# Shaping a minibinder to a bacterial tRNA dimethylallyltransferase

A phenylalanine stands amid a lysine and two arginines on bacterial tRNA dimethylallyltransferase, an oily ring in a positively charged patch. Our 67-residue helical binder starts against this surface. All structures and outcomes here are model-based predictions, untested by experiment.

Target: MSTHPKILVIVGPTASGKTALALSIAKKIPVEIISADSRQIYKYLTIGTAKPTEQELDQIHHHFIDHLEPNQKFNAGDFQEQGRKVISEILEKKKLPVIVGGTGLYVKAIIDGFFEQPEISGEVRTLLEHRLVREGKDALFKELQSIDPESASTMDASKFRRVIRALEIFHETGTPISQFHKKHNVTLMYDAHFFGLNWERSVLYERINNRVDRMFGEGFLEEVKQLKKNGYDDRFQSLQTVGYKEAYAFLRNEISKERMIELMKQNTRRFAKRQMTWFRKEERIQWFDLSSEDQIELIAEKIVDQLSTRVNKMKKM

Starting binder: LDLDDPEVRELVEFYLKEYMRLAKRFKELVESGAPEEEVMVQLVRIWLNFQDLEDQYEDFFGEPLFQ

Co-folded model of the target and the binder:
């Protein structure tokens, strides 16, 4: 039986209980966690990113937590490359890799190899922009129709941003963007089982608001002051994220403390909404609707049972 | 388009800031007498910026930017 190695993927917005679910599963089967979170990957951004506690990190190995210094750059291609090496290492240990995250691009990159691109210099984009001027949108669209008729059927020449993007991918990779997606689907590297945690919007927002209040009680401002003292500031990609952006504005006296807290709550709710928009497009996800955290243990049991379910031909001959 | 929605305002303001940068560059190219093709490429970049806004709005809100 030529089955791909099993991988578990747990997705959901911030404050949805993804970590708690992953830890509950870890109590039942041997796993290691791969964090697909573009914020928790950075050292020192602990309280404001709601990283797993030191105790939780000691219980189960979490990869890509505290992986980078705040001044380092990291993209989805880096995550794909390094993350796939980690998957292989976990499988060699006879453990189940469990990907946990709210960063949809990271999840797609590690599982599907989303845009297996060479390093992008922008040269292809620039050449296509010049071609749009010289040749016009209809000429570029005719080329797209020739190389990728499936993609062309979903648009017209007036959508020349989409046309340029599809041509850019083809010119960089040699593969039409539609065939690139089919190639990923047909060439499965992993037997990936996707599960998502969904909350009623108003309940999720209350959970978010409460989490922000707890961050301040846990010493979030002291964390940001220490980051500033160490020479990190909000010009770095890592610190332009929700929570830290507002805290740096407060420390510069641009806003009051109460305004900072209000903005953090508002912007965290927006961040969560954006995360859900990403995941709603992913048809592989089996969604669980939660009304309380008490349900997480039962959900973990259901997931473990589904992973353990043997597909038998119920045969008598 | 609901600019009273803070989420809509945040997205639109991001692309408006990018537009301002691109428009400044366009003005510089015209004033310096840059080649016509370079001026037109800069206009294309401005237009691409607005198409990106449309795509990101639809992605984020699940509906088109303009009805």
């Amino acid at each position: 039986m030529s089955t791909h190695p099993k991988i578990l993927v747990i997705v959901g917005p911030t404050a949805s209980g993804k970590t708690a679910l992953a830890l509950s599963i870890a109590k039942k089967i041997p796993v290691e966690i791969i964090s697909a979170d573009s914020r928790q990957i950075y050292k020192y951004l602990t309280i404001g990113t709601a990283k797993p506690t030191e105790q939780e990190l000691d219980q189960i190995h979490h990869h890509f937590i505290d992986h980078l210094e705040p001044n380092q750059k990291f993209n989805a291609g880096d995550f794909q490359e390094q993350g796939r090496k980690v998957i292989s290492e976990i499988l060699e240990k006879k453990k189940l890799p469990v990907i946990v995250g709210g960063t949809g691009l990271y999840v797609k990159a590690i599982i599907d190899g989303f845009f297996e691109q060479p390093e992008i210099s922008g040269e292809v984009r620039t050449l296509l922009e010049h071609r749009l001027v010289r040749e016009g949108k209809d000429a570029l669209f005719k080329e797209l129709q020739s190389i990728d008729p499936e993609s062309a059927s979903t648009m017209d020449a007036s959508k020349f941003r989409r046309v340029i993007r599809a041509l850019e991918i083809f010119h960089e990779t040699g593969t039409p963007i539609s065939q690139f997606h089919k190639k990923h689907n047909v060439t499965l590297m992993y037997d990936a089982h996707f599960f998502g945690l969904n909350w009623e919007r108003s309940v999720l927002y209350e959970r978010i608001n409460n989490r922000v209040d707890r961050m301040f009680g846990e010493g979030f401002l002291e964390e940001v002051k220490q980051l500033k003292k160490n020479g990190y500031d909000d010009r770095f990609q890592s610190l332009q994220t929700v929570g830290y952006k507002e805290a740096y504005a407060f420390l510069r006296n641009e806003i009051s403390k109460e305004r900072m807290i209000e903005l953090m709550k508002q912007n965290t709710r927006r961040f969560a909404k954006r995360q859900m928009t990403w995941f709603r497009k992913e048809e592989r996800i089996q969604w669980f609707d939660l009304s309380s955290e008490d349900q997480i243990e039962l959900i973990a049991e259901k997931i473990v049972d589904q992973l353990s379910t043997r597909v038998n031909k119920m045969k008598k001959m | 388009l609901d600019l009273d929605d803070p989420e809509v305002r945040e997205l639109v303001e991001f692309y408006l800031k990018e537009y301002m940068r691109l428009a400044k560059r366009f003005k510089e190219l015209v004033e310096s007498g840059a080649p016509e093709e370079e001026v037109m490429v800069q206009l294309v970049r401005i237009w691409l910026n607005f198409q990106d806004l449309e795509d990101q709005y639809e992605d984020f809100f699940g509906e088109p930017l303009f009805q």

Each step makes several substitutions in the running best, so their individual effects can only be inferred.

## Step 1: R45V, Q51M, E54K

With R45V, Q51M and E54K in place, predicted binding is far worse than for the starting design. Binder Q51 hydrogen-bonds to the target backbone at S158, F160 and R161, which methionine's side chain cannot do. V45 still touches target E129 but gives up arginine's salt bridge, and K54 finds no partner. The binder adopts a different pose, plausibly for want of these polar anchors.

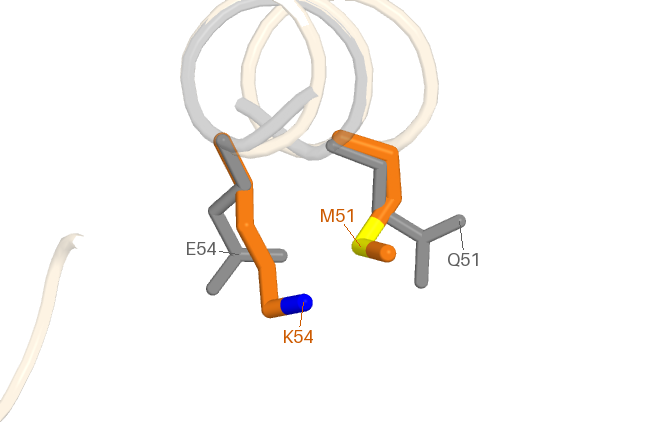
Q51M and E54K with the old binder laid onto the new pose, old side chains gray and new ones orange; target residues, blue elsewhere, are too distant to appear. These views use one predicted model apiece and draw its polar contacts as dashes; the text follows the consensus of the predictions, so the two can differ.

## Step 2: E7D, E10D, V41A

Against the running best, E7D, E10D and V41A are predicted to be far worse. The small A41 keeps target H130 but loses valine's packing on E129 and V133. The first helix actually gains contacts: D7 meets target L105, and D10 hydrogen-bonds to the A76 backbone. Thinner packing on the second helix may outweigh these gains.

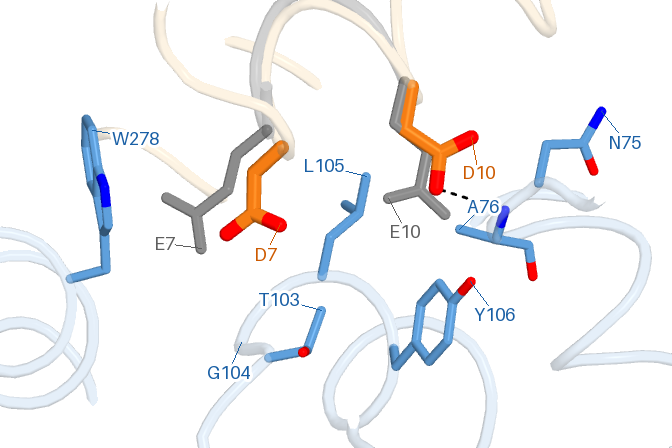
E10D and E7D near target N75, A76 and L105, with the old binder laid onto the new pose.

## Step 3: V41P, L48I, D55R

The V41P, L48I, D55R variant should bind far less tightly than the running best. No reliable pose emerges, so we can reason only from the old contacts. Proline may disrupt the second helix, isoleucine reshapes a side chain lying against target F160 and I164, and R55 puts a positive charge where aspartate paired with target R162.

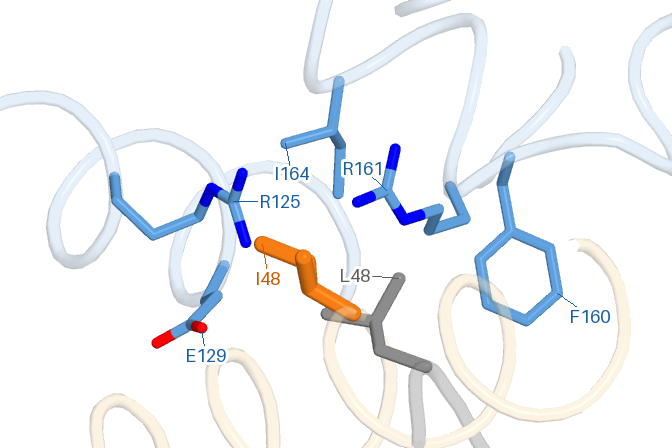
L48I laid onto the earlier pose, near target F160, R161 and I164.

## Step 4: E7D, E37D, V41Y

According to the prediction, E7D, E37D and V41Y make the binder much worse at holding the target. Again the placement is uncertain. Tyrosine may crowd the space valine fills, while the shorter D37 may struggle to reach both target H130 and R134.

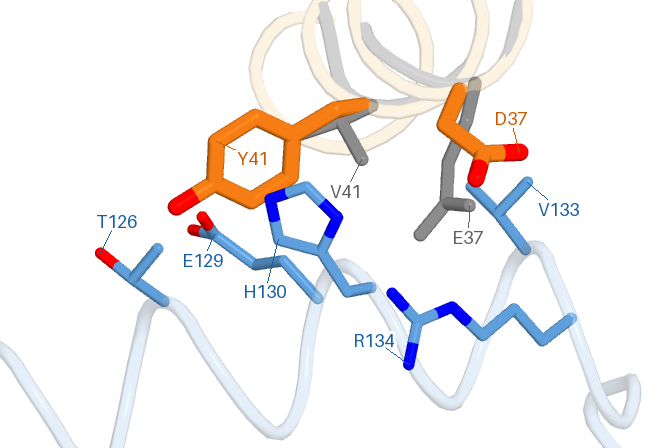
V41Y and E37D laid onto the earlier pose, beside target H130, V133 and R134.

## Step 5: F14Y, Q56R, D59E

Introduced together, F14Y, Q56R and D59E are a predicted improvement for binding. Binder positions 14 and 56 previously had no steady contacts. Now Y14 rests on target N75, G77 and F115, and R56 hydrogen-bonds to the F114 backbone. The acid at 59 switches its salt bridge from target K281 to K108, and binder E7 reaches the G104 and L105 backbone. Bringing both helices into play probably helps, and this becomes the running best.

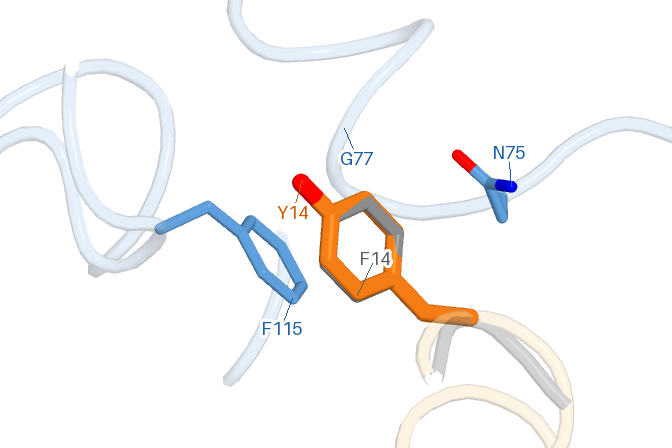
F14Y beside target N75, G77 and F115, with the old binder laid onto the new pose.

## Step 6: D4N, E37R, F61M

Under D4N, E37R and F61M, predicted affinity goes down. Binder E37 forms a salt bridge with target R134, whereas R37 sets like charges side by side, the likeliest cause. Position 4 remains peripheral, and M61 preserves the backbone hydrogen bond to target K281.

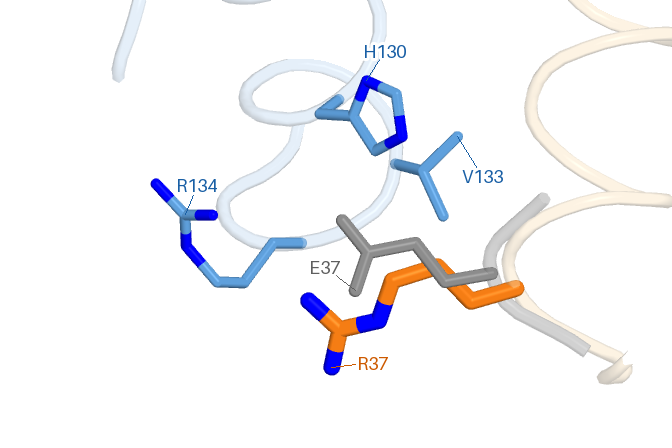
E37R beside target H130, V133 and R134.

## Step 7: E10N, D52E, R56N

With E10N, D52E and R56N in place, the target is predicted to be better engaged. N10 trades a hydrogen bond to target Y106 for one to the A76 backbone. The longer E52 adds a hydrogen bond to the target's E116 backbone, although it remains near that residue's negative charge, and binder D55 takes over the salt bridge to R161. N56 keeps the bond to target F114, so that contact needs no positive charge. All three carry forward.

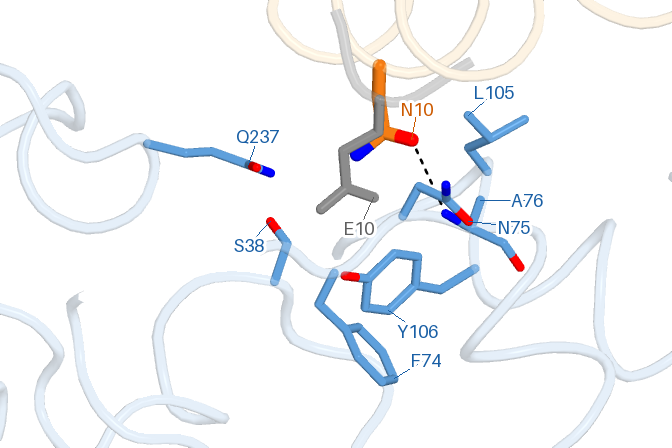
E10N among target N75, A76, L105 and Y106.

## Step 8: N10D, W47E, L48W

Set against the running best, N10D, W47E and L48W give better predicted binding. Like leucine, W48 packs on target F160, R161 and I164, but it exchanges E129 for R125 and R165 and hydrogen-bonds to E116. Tryptophan suits such a site, offering a broad face to arginines and a ring NH to an acceptor. E47 still touches target F160, while D10 retains the A76 bond and adds packing on N75. This is the new running best.

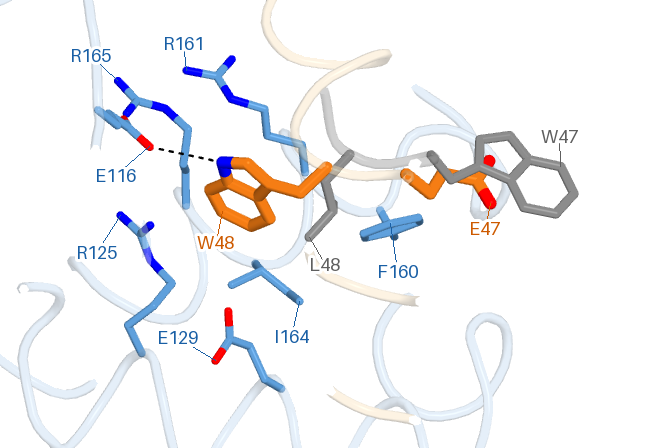
L48W and W47E near target E116, R125, F160, R161 and R165.

## Step 9: D5N, W48L, Q51E

The D5N, W48L, Q51E variant should bind less tightly than the running best. L48 retreats to target F160 and R161, losing the E116 hydrogen bond. E51 still bonds to the F160 and R161 backbone but drops S158, probably because glutamate lacks glutamine's hydrogen-bond donor. N5 only grazes target R274, on which aspartate rested.

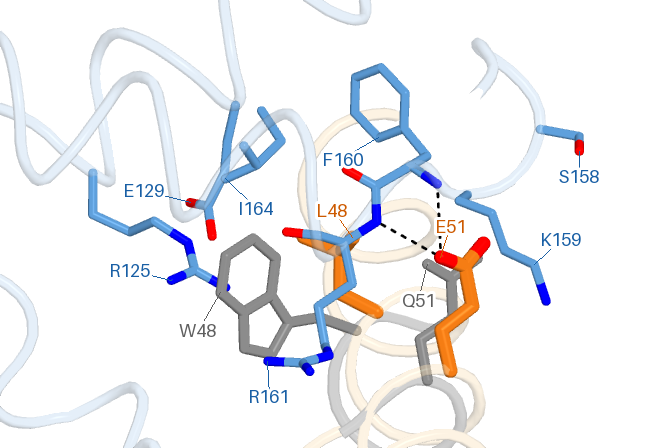
W48L and Q51E near target S158, F160 and R161.

## Step 10: R21N, L22K, Q51F

In the prediction, R21N, L22K and Q51F make the binder far worse at holding the target. F51 lies against target F160 and R161 but cannot hydrogen-bond to their backbone, suggesting that bulk is no substitute for the amide. N21 loses the salt bridge with target E119, and K22 makes no lasting contact.

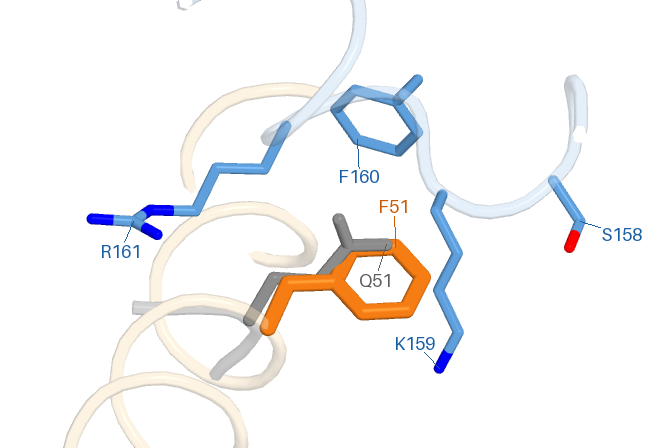
Q51F beside target S158, K159, F160 and R161.

## Step 11: Y15F, W48L, F60R

Together, Y15F, W48L and F60R are a predicted setback for binding. Binder F60 nestles among target G104, L105, K108, F114 and W278, whereas R60 merely brushes W278. A positive side chain probably suits this largely nonpolar pocket poorly. F15 loses target F115, and L48 again covers less than tryptophan. The pose shifts, and binder E7 loses its backbone bonds.

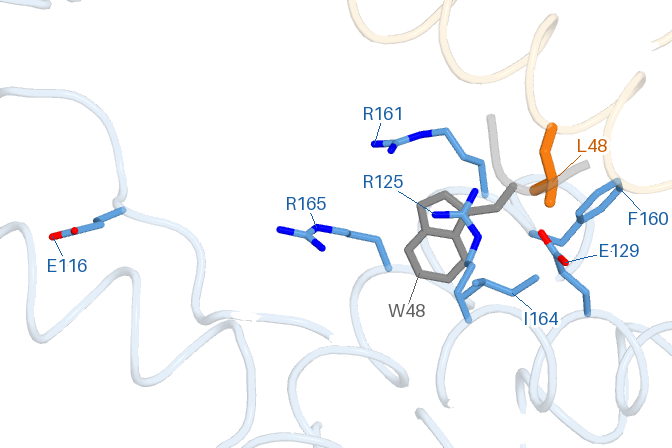
W48L near target E116, F160, R161 and I164.

## Step 12: D10Y, M40V, F60R

Under D10Y, M40V and F60R, computed affinity falls. Y10 abandons target N75, A76 and L105, while V40 preserves methionine's contact with V133. R60 again leaves the pocket, the pose shifts and binder E7 lets go. This repetition points toward F60R, though neither step isolates it.

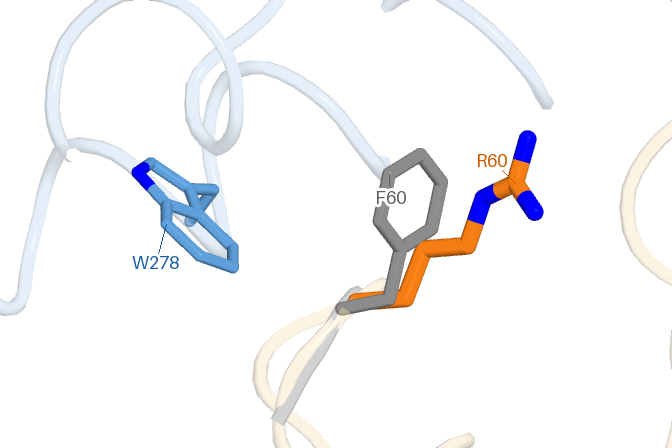
F60R beside target W278, with the old binder laid onto the new pose.

## Step 13: D10Q, E37D, E54K

With D10Q, E37D and E54K in place, predicted engagement is far worse. Q10 rests on target Y106 and loses the A76 bond, which the shorter aspartate and asparagine both make. D37 keeps the R134 salt bridge but loses H130. K54 removes a salt bridge with target K159 by reversing the charge. These separate losses may add up.

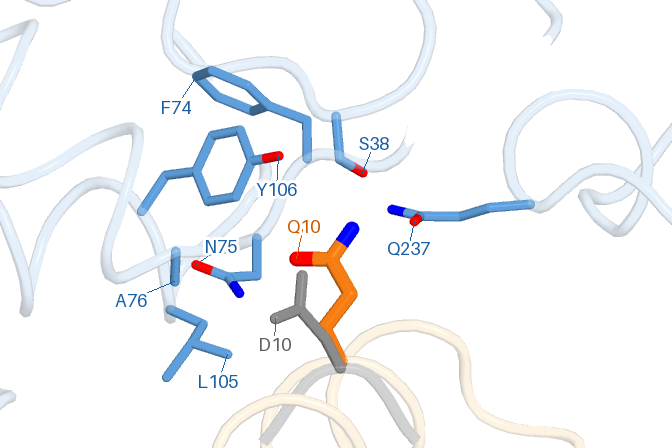
D10Q near target N75, A76, L105 and Y106.

## Step 14: L22A, E37D, R45K

Compared with the running best, L22A, E37D and R45K come out worse in predicted binding. Position 22 stays marginal. K45 keeps the salt bridge with target E129 and hydrogen-bonds to the P118 backbone, but lacks arginine's packing. D37 now loses R134 and scarcely reaches H130, again suggesting that glutamate's length matters.

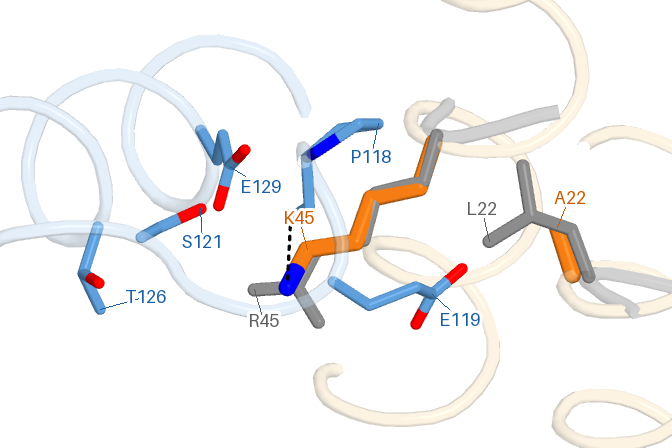
R45K and L22A near target P118, E119 and E129.

## Step 15: Y14I, V44M, E59I

The Y14I, V44M, E59I variant should bind far less tightly than the running best. I14 keeps target F115 but trades G77 for F114, and M44 adds E129 to valine's contacts. I59 cannot form the K108 salt bridge and settles on target W278 and K281. The pose shifts, so the new packing apparently fails to compensate for the lost ring and charge.

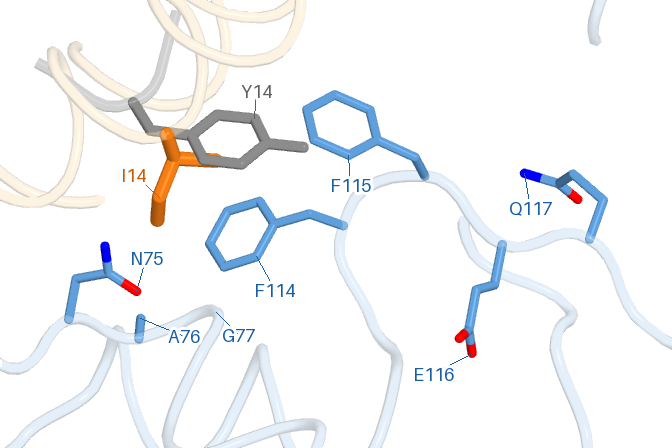
Y14I near target G77, F114 and F115.

## What this target wants

The best design comes from step 8. It carries E10D, F14Y, W47E, L48W, D52E, Q56N and D59E, and is predicted to bind far better than the start.

Final binder: LDLDDPEVRDLVEYYLKEYMRLAKRFKELVESGAPEEEVMVQLVRIEWNFQELEDNYEEFFGEPLFQ

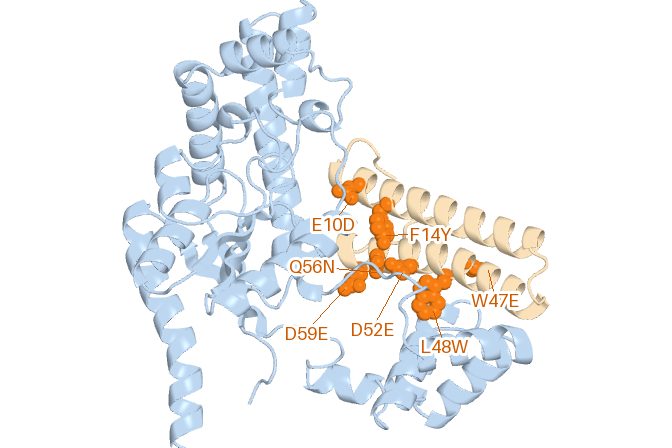
The final complex, with the target pale blue, the binder pale orange and side chains that differ from the start as orange spheres.

Around target F160, the predictions favor tryptophan at binder position 48 and glutamine at 51, which bonds to the target backbone. Acids at 52, 54, 55 and 58 complement target K159, R161 and R162. Nearby, they favor a compact valine at 41, glutamate at 37 for target H130 and R134, and arginine at 45 for E129.

Across the rest of the site, they favor a short aspartate or asparagine at binder position 10, tyrosine at 14 against target F115, a hydrogen-bonding side chain at 56, glutamate at 59 for target K108, and phenylalanine in the pocket at 60.

They disfavor positive charges at binder positions 37, 54, 55 and 60, shortening E37, shrinking W48, and replacing Q51 or V41. Because substitutions always came in groups, treat each preference as an inference, firmest where it recurs across steps.